Fitting a nanobody to a Flavobacterium response regulator

Oily side chains gain from being covered, while charged ones pay a price for leaving water unless they find a partner. The site on our target, a two-component system response regulatory protein from Flavobacterium, mixes both kinds along a helix and its neighbouring loops. All structures and binding changes here come from computation rather than lab measurement.

The target's sequence: MNKKRVLYIEDDETLAFLTADNLEQYFDVTHCNNGQNGFDTFCKDTFDIVVLDIMLPDMDGFEIAENIRKKNQEIPIIFLSAKTMKEDRIKGLKLGADDYLVKPYSIEELILKIEVFLTRSQKTAEKPLKKVYEFGNFTFEPENYLIKNKDSKTTLTEREAQLLKLFLDHPNTVLKREKILMELWGSDDYFLGRSLDVFISRLRKIIKEEPNFAIENIPRVGFKWVSE

The starting nanobody, our binder: QVQLVESGGGLVQAGGSLRLSCAASGFTDRESVVWWYRQAPGKEREWVAAITNKRGRTWYADSVKGRFTISRDNAKNTVYLQMNSLKPEDTAVYYCNVEVFDPYLQYDSYWGQGTQVTVSA

The two are predicted to dock like this:
């Protein structure tokens, strides 16, 4: 009965009307046609994911995302971006968006993106034994997007879990930026390289209470998981 | 080829009703949104109502909510605008606009020639 709730911010009324019509088969969709109304609606109600066009008539879509992040660091945000606006994609990833969808895209692509983030962000279920990593006082469950110690429990995004897993599978080994990008995004696009720095910073914050482990920056090459 | 023909306009007294029709061809296999717009003399064109062809989602401008009803007969590929409780302020040329989508949500926009609705006091 209770579908997941999508806040969809898009000023193109025709595109939004058709998109919302299709999304409502699977989700409870609230559509806002400008940035101010979108943010006001976010503050007044509860949502599971935000789908946000960067190009809005009243404000920069990145400005809205920044304001949302001040109130909720964990809600998935998908940016809808024009392919030719390279700096917009970089800015969105720097603001900690988990993913973006480049126009032109299909309704099926959008639905799948939403489903992936909603399914993975809600993982709390027990699973059959899978590879589990332990380092210091942390237990990391990649398949459950979960890292915990006795004091805390944190749900990771897909990219954060994949990145941490990649480091833990190659301890004390320099991982080149292009290798990490190919493993996680299937591309070594320059603009995705900037997003990698954001995910590195997030992981450093999560693990900083374990001083025996660190992610070292290897200038102009990549990163290295260091133990001891 | 997409073609649109509006009909059903005319002169009516305030409080009366008219039904506008927009007959369309050339896009029956693709997702589309049909809009009704109107333009009064000296004013900008404004949208009035919309309907999707796949699931029939409707949307209305506040100025016409409760008075106008948009509907679709997919067998005839025709969209209707039932206008009830008409007011002199509804006097305008009414345009059918269809926006036809490809699988990647790009769309082309097509307009009819319009039909005059005149509401006398």
């Amino acid at each position: 009965m209770n579908k997941k709730r999508v806040l969809y911010i898009e000023d193109d009324e025709t595109l939004a009307f058709l998109t919302a019509d299709n999304l409502e088969q699977y989700f409870d969709v609230t559509h806002c046609n400008n940035g101010q109304n979108g943010f006001d609606t976010f503050c007044k109600d509860t949502f599971d994911i935000v789908v946000l066009d960067i190009m809005l008539p009243d404000m920069d879509g990145f400005e809205i995302a920044e304001n949302i992040r001040k109130k909720n660091q964990e809600i998935p945000i998908i940016f809808l971006s024009a392919k030719t606006m390279k700096e917009d994609r970089i800015k969105g990833l720097k603001l900690g968006a988990d993913d973006y969808l480049v126009k032109p895209y299909s309704i099926e692509e959008l639905i799948l993106k939403i489903e992936v983030f909603l399914t993975r962000s809600q993982k709390t279920a027990e699973k059959p034994l899978k590879k589990v990593y332990e380092f210091g006082n942390f237990t990391f469950e990649p398949e459950n997007y979960l890292i915990k110690n006795k004091d805390s429990k944190t749900t990771l995004t897909e990219r954060e879990a994949q990145l941490l897993k990649l480091f833990l599978d190659h301890p004390n080994t320099v991982l080149k930026r292009e290798k990490i990008l190919m493993e996680l995004w299937g591309s070594d696009d320059y603009f995705l390289g900037r997003s990698l720095d954001v995910f590195i910073s997030r992981l450093r914050k999560i693990i900083k209470e374990e001083p025996n482990f660190a992610i070292e920056n290897i200038p102009r090459v990549g990163f290295k998981w260091v133990s001891e | 080829q997409v073609q649109l023909v509006e009909s059903g306009g005319g002169l009516v007294q305030a409080g009366g009703s008219l039904r506008l029709s927009c007959a369309a061809s050339g896009f029956t296999d693709r997702e589309s949104v049909v809009w009704w717009y109107r333009q009064a003399p000296g004013k900008e064109r404004e949208w009035v109502a919309a309907i999707t062809n796949k699931r029939g989602r409707t949307w209305y401008a506040d100025s016409v909510k409760g008075r106008f009803t948009i509907s679709r007969d997919n067998a005839k590929n025709t969209v209707y605008l039932q206008m009830n409780s008409l007011k002199p302020e509804d006097t305008a040329v009414y345009y059918c606009n269809v926006e036809v989508f490809d699988p990647y949500l790009q769309y082309d926009s097509y307009w009819g020639q319009g039909t005059q609705v005149t509401v006398s006091a």

Numbering runs sequentially along each chain, with no antibody scheme. Each step modifies the baseline, meaning the best design so far.

Do N53->S, R57->K and V100->I favour binding or disfavour it? The binder's R57 lies against target F17 and D21 and forms a salt bridge with E24, while N53 and V100 make no steady contact. The prediction favours them by a wide margin, and all three enter the baseline. K57 keeps arginine's partners, and S53 and I100 still have no steady contact, so the contacts neither explain the gain nor single out a substitution.

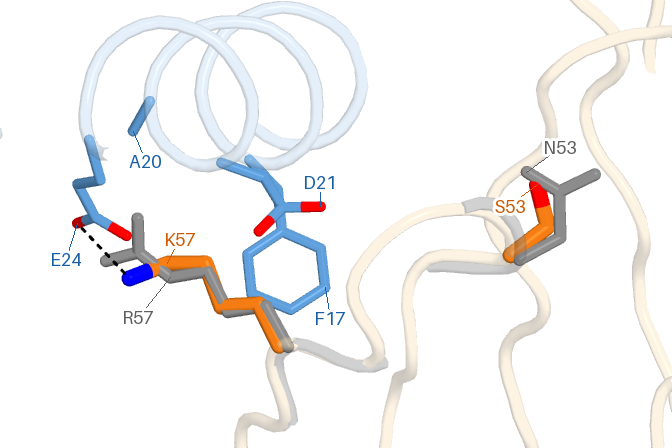
R57->K and N53->S near target F17, D21 and E24, with old side chains in gray, new ones in orange and target residues in blue. In every panel, a dashed line is a polar contact in that particular model; a bond that most other predictions lack is treated as absent in the text.

What does E31->D do to affinity? The binder's E31, in CDR1, rests on target L18 and hydrogen bonds to N22. Predicted affinity drops sharply, and the baseline stands. D31 still touches L18 but loses the hydrogen bond, probably because it is one carbon shorter. Binder V33, T52 and K57 also lose contact with target F17 as W35 gains it, suggesting a wider shift.

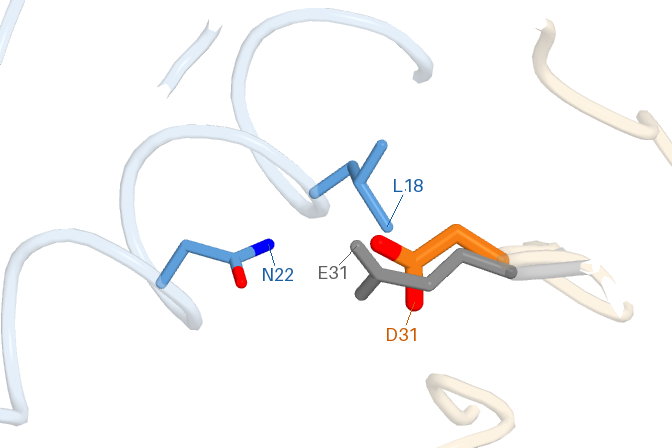
E31->D beside target L18 and N22.

Do A50->P, F101->I and P103->L do anything to binding? The binder's A50 touches target F17, F101 covers T14, L15 and L18, and P103 only grazes Y105, S106 and I107. Yes, they greatly weaken predicted binding and are dropped. The model finds no convincing placement for this variant. Losing the broad ring at 101 may matter, but moving prolines could also distort the binder's backbone.

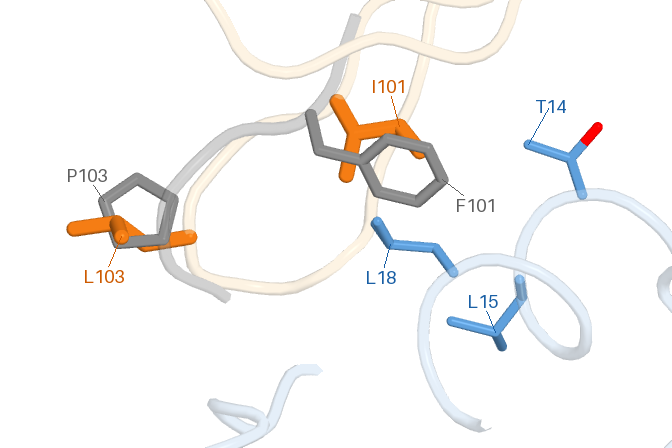
F101->I and P103->L, with target T14, L15 and L18.

Does Y104->F help or harm? The binder's Y104, in CDR3, leans on the target's P104 and Y105. Neither, really, in the prediction, so tyrosine stays. F104 keeps both contacts and adds target S106, while binder Q106 loses touch with target P104. The hydroxyl appears dispensable.

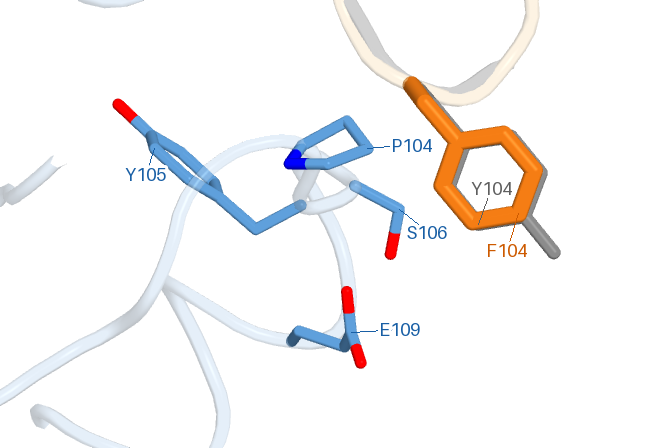
Y104->F beside target P104, Y105 and S106.

Does the Y104->S variant, with no ring to lay on target P104 and Y105, hold on more tightly? Seemingly not; its predicted grip stays similar, and the baseline is unchanged. Serine touches only target P104, which binder Q106 again lets go. Even the ring seems to contribute little, a reminder that a contact need not be an important one.

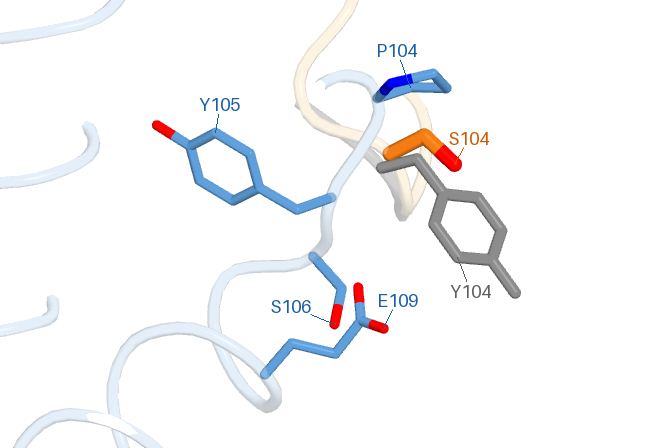
Y104->S beside target P104, Y105 and S106.

Is Y107->F favourable or unfavourable for binding? The binder's Y107 sits against target D12 and T14 and hydrogen bonds to D12. It is predicted to be strongly unfavourable and is discarded. No reliable complex emerges, but the only group removed is a hydroxyl, so its bond to the aspartate is probably important. The same chemical change made little difference at binder position 104.

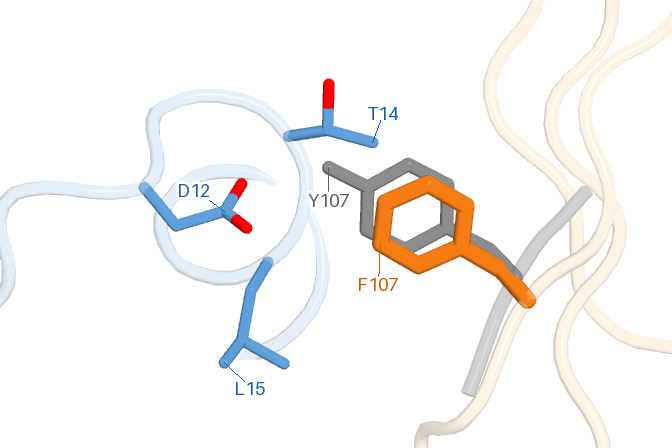
Y107->F near target D12, T14 and L15.

How do A50->K, G56->K and Y107->W affect affinity? In the baseline, A50 meets target F17, G56 skims D21, and Y107 engages D12 and T14. They greatly reduce predicted affinity, and none is kept. K50 still touches F17, K56 finds no steady partner, and W107 retains T14 but loses D12. Binder W35 also loses its hydrogen bond to T14. This fits a need for tyrosine's hydroxyl, though the lysines may share the blame.

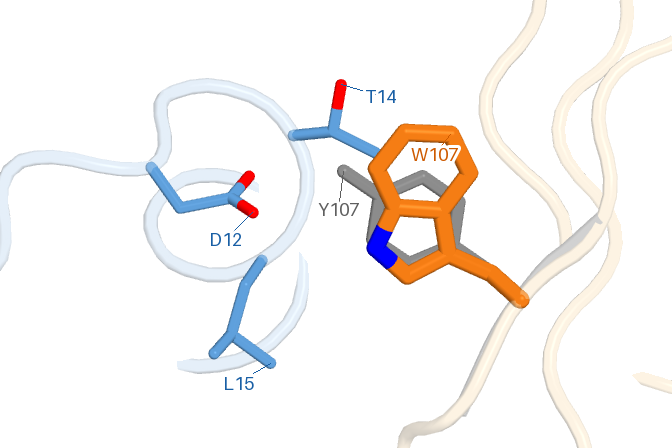
Y107->W near target D12, T14 and L15.

Do G56->T, W59->F and F101->I change binding at all? The binder's G56 is just within reach of target D21, W59 lies on E13 and F17, and F101 spans T14, L15 and L18. Yes, predicted binding is far weaker, so the baseline holds. The variant has no trustworthy bound position. Shrinking two aromatic residues could uncover the helix, though replacing a flexible glycine might also strain CDR2.

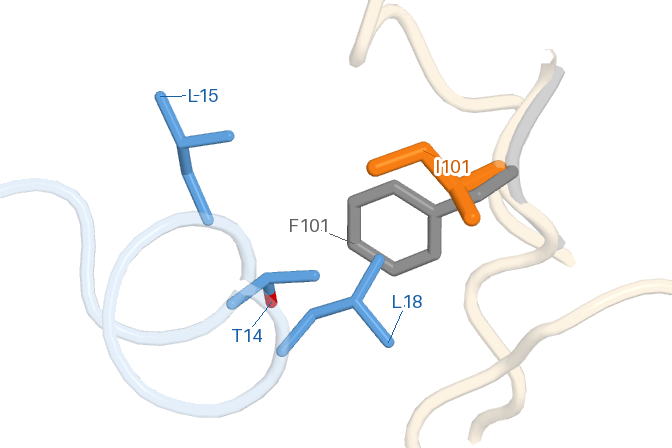
F101->I near target T14, L15 and L18.

Plainly put, do K57->R, P103->R and L105->Y help or harm? The binder's K57 bridges to target E24, P103 brushes the Y105 to I107 stretch, and L105 nestles against L15, Y105, S106 and I107. They harm predicted binding badly and are set aside. The model cannot dock the variant with confidence. Arginine at 57 made the salt bridge in the starting design, so suspicion falls more on CDR3, where tyrosine may be too bulky or the proline may shape the loop.

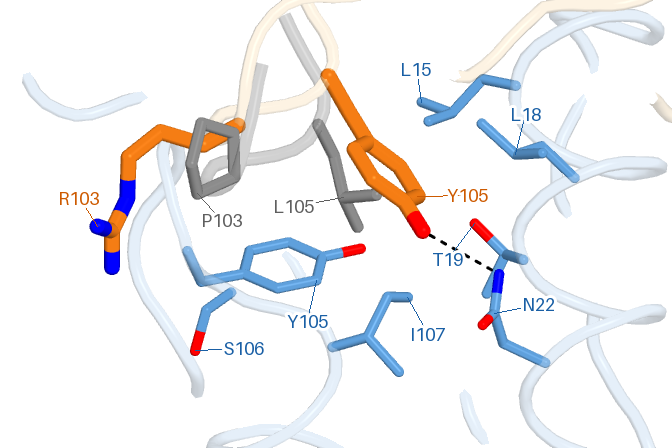
L105->Y and P103->R near target L15, Y105, S106 and I107.

Does a variant with E31->F, T52->L and K54->R hold the target more tightly? The binder's E31 hydrogen bonds to target N22, T52 touches F17 and hydrogen bonds to D21, and K54 hardly reaches N22 and Q25. Seemingly not; the predicted grip loosens greatly, and the variant is dropped. Its placement is uncertain, but phenylalanine and leucine side chains cannot make those hydrogen bonds, a plausible cost.

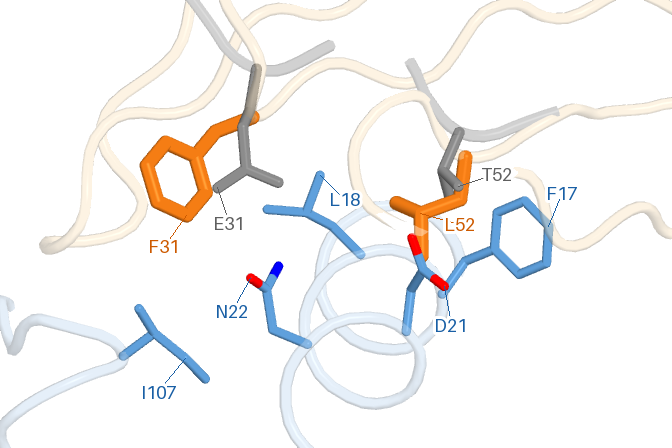
T52->L and E31->F near target F17, L18, D21 and N22, with the variant laid onto the earlier design's pose.

Do T58->F, Y104->N and L105->Q favour binding or disfavour it? The binder's T58 grazes target F17, Y104 rests on P104 and Y105, and L105 contacts L15 and Y105 through I107. The prediction strongly disfavours them, with no dependable complex, and the baseline remains. Since position 104 tolerates serine, likelier causes are a polar glutamine in leucine's oily surroundings or the added bulk at 58.

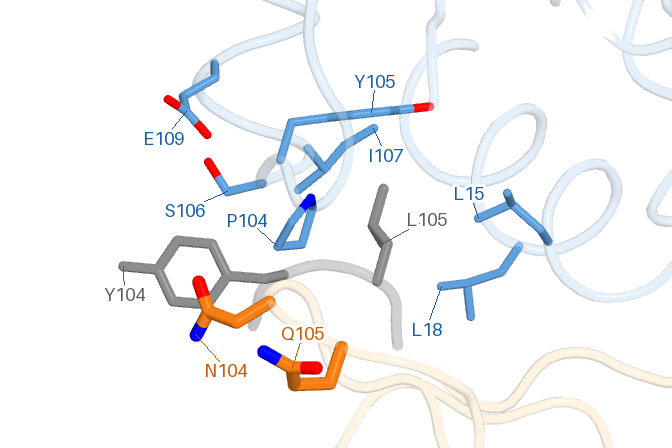
L105->Q and Y104->N near target L15, P104, Y105 and I107, with the variant superposed on the earlier design's pose.

What does R55->T do to affinity? The binder's R55 lies along target D21 and Q25, with both a salt bridge to D21 and a hydrogen bond to its backbone. It lowers predicted affinity steeply, so arginine stays. T55 touches and hydrogen bonds to D21, but the salt bridge and Q25 contact vanish, and binder K57 slips off F17 and D21. A short, neutral group seems a poor substitute for arginine's reach and charge.

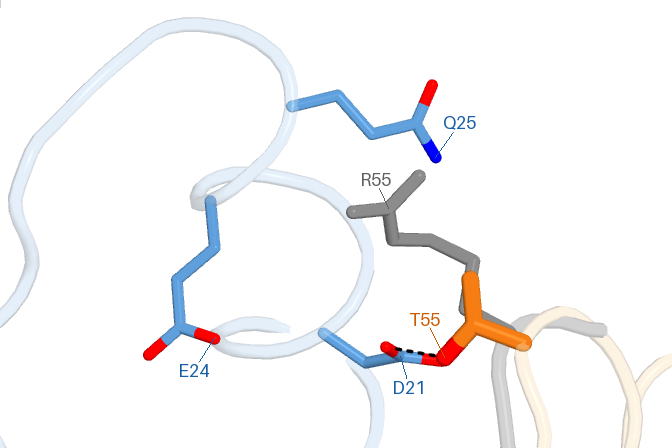
R55->T beside target D21, E24 and Q25.

Does E99->N do anything to binding? The binder's E99 touches target T14 and hydrogen bonds to it. Yes, it strengthens predicted binding, and N99 joins the baseline. Asparagine still touches T14 but lacks the hydrogen bond, so the contacts alone do not explain the gain. Removing a negative charge near the target's acidic D12 and E13 may be worth more than that bond.

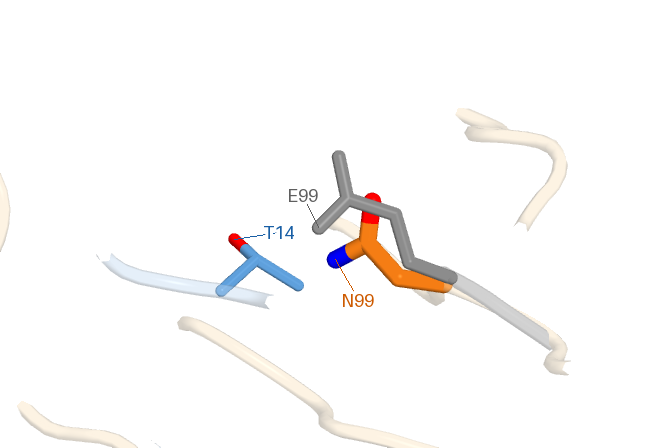
E99->N beside target T14.

Do A50->P, Y104->D and L105->T help or harm? The binder's A50 sits on target F17, Y104 now meets Y105 and S106, and L105 touches those two plus L15 and I107. They do great harm to predicted binding and are not adopted. P50 keeps F17, but D104 and T105 merely graze target P104. Binder F101 loses T14, and a new hydrogen bond from binder K54 to N22 does not compensate. CDR3 seems to lose its hydrophobic foothold, though no substitution is isolated.

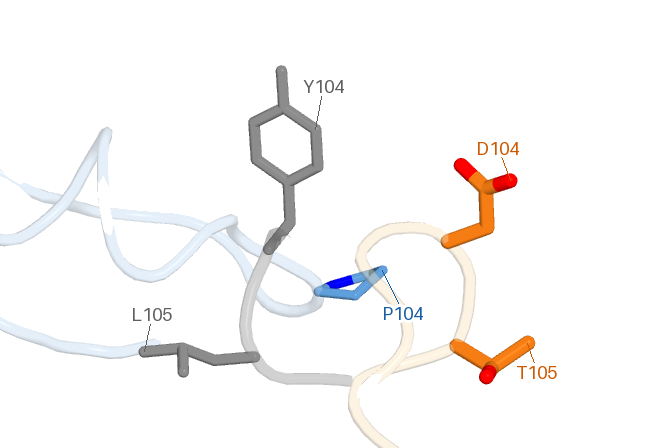
L105->T and Y104->D near target P104, with the old binder laid onto the new pose.

Does the variant with V33->G, F101->M and Y104->F grip more tightly? The binder's V33 covers target T14, F17 and L18, F101 covers T14, L15 and L18, and Y104 touches Y105 and S106. Seemingly not; its predicted hold is far looser, and the baseline stays. G33 scarcely reaches L18, M101 shifts to L18 and T19, and F104 touches target P104. Binder L105 loses L15, and binder E31 ends up near the like-charged D21. Y104->F was neutral alone on the earlier baseline, so thinner packing at 33 and 101 is the likelier cause.

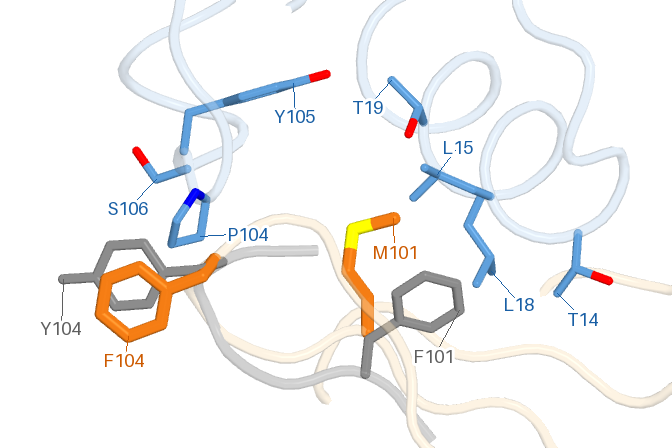
F101->M and Y104->F near target T14, L15, L18, T19 and P104.

Does I51->L favour binding or disfavour it? The binder's I51 makes only glancing contact with target F17. Neither, the prediction suggests, and isoleucine is retained. Leucine grazes F17 too, so swapping these similarly sized residues probably changes little that the target meets.

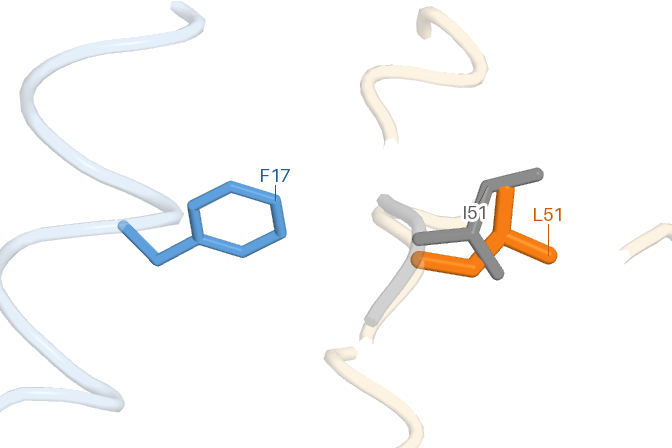
I51->L near target F17.

The best design overall carries N53->S, R57->K, E99->N and V100->I. It has a confidently modelled interface and is predicted to bind far better than the start.

Its sequence: QVQLVESGGGLVQAGGSLRLSCAASGFTDRESVVWWYRQAPGKEREWVAAITSKRGKTWYADSVKGRFTISRDNAKNTVYLQMNSLKPEDTAVYYCNVNIFDPYLQYDSYWGQGTQVTVSA

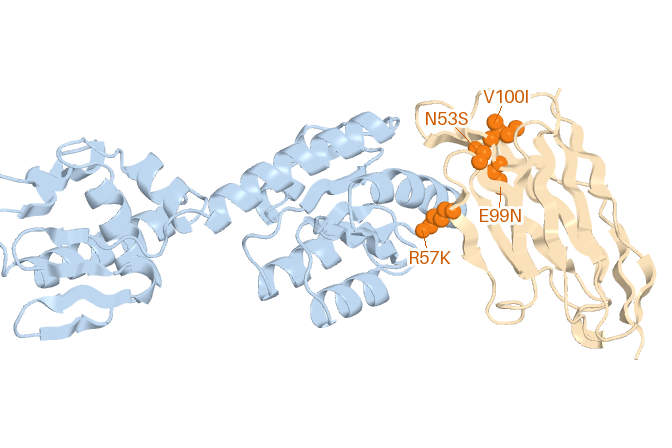
The final complex, with the target in pale blue, the binder in pale orange and side chains that differ from the start as orange spheres.

What does this target want? The predictions favour hydrophobic cover for its T14, L15, F17, L18 and I107, supplied by binder V33, A50, W59, F101 and L105. Variants that change these residues all fare much worse, although each carries other substitutions too.

The firmest evidence, from single substitutions, concerns polar partners. The predictions favour glutamate's reach at binder 31 for target N22, arginine at 55 for D21, tyrosine's hydroxyl at 107 for D12, and neutral asparagine over glutamate at 99, beside T14. The best design also pairs binder K57 with E24, T52 with D21 and W35 with T14. Binder position 104 accepts phenylalanine or serine, and 51 accepts leucine. The changes to avoid, as modelled, are shortening 31 or 55, removing the hydroxyl at 107, restoring the acid at 99 and, less certainly, thinning the hydrophobic cover over the helix.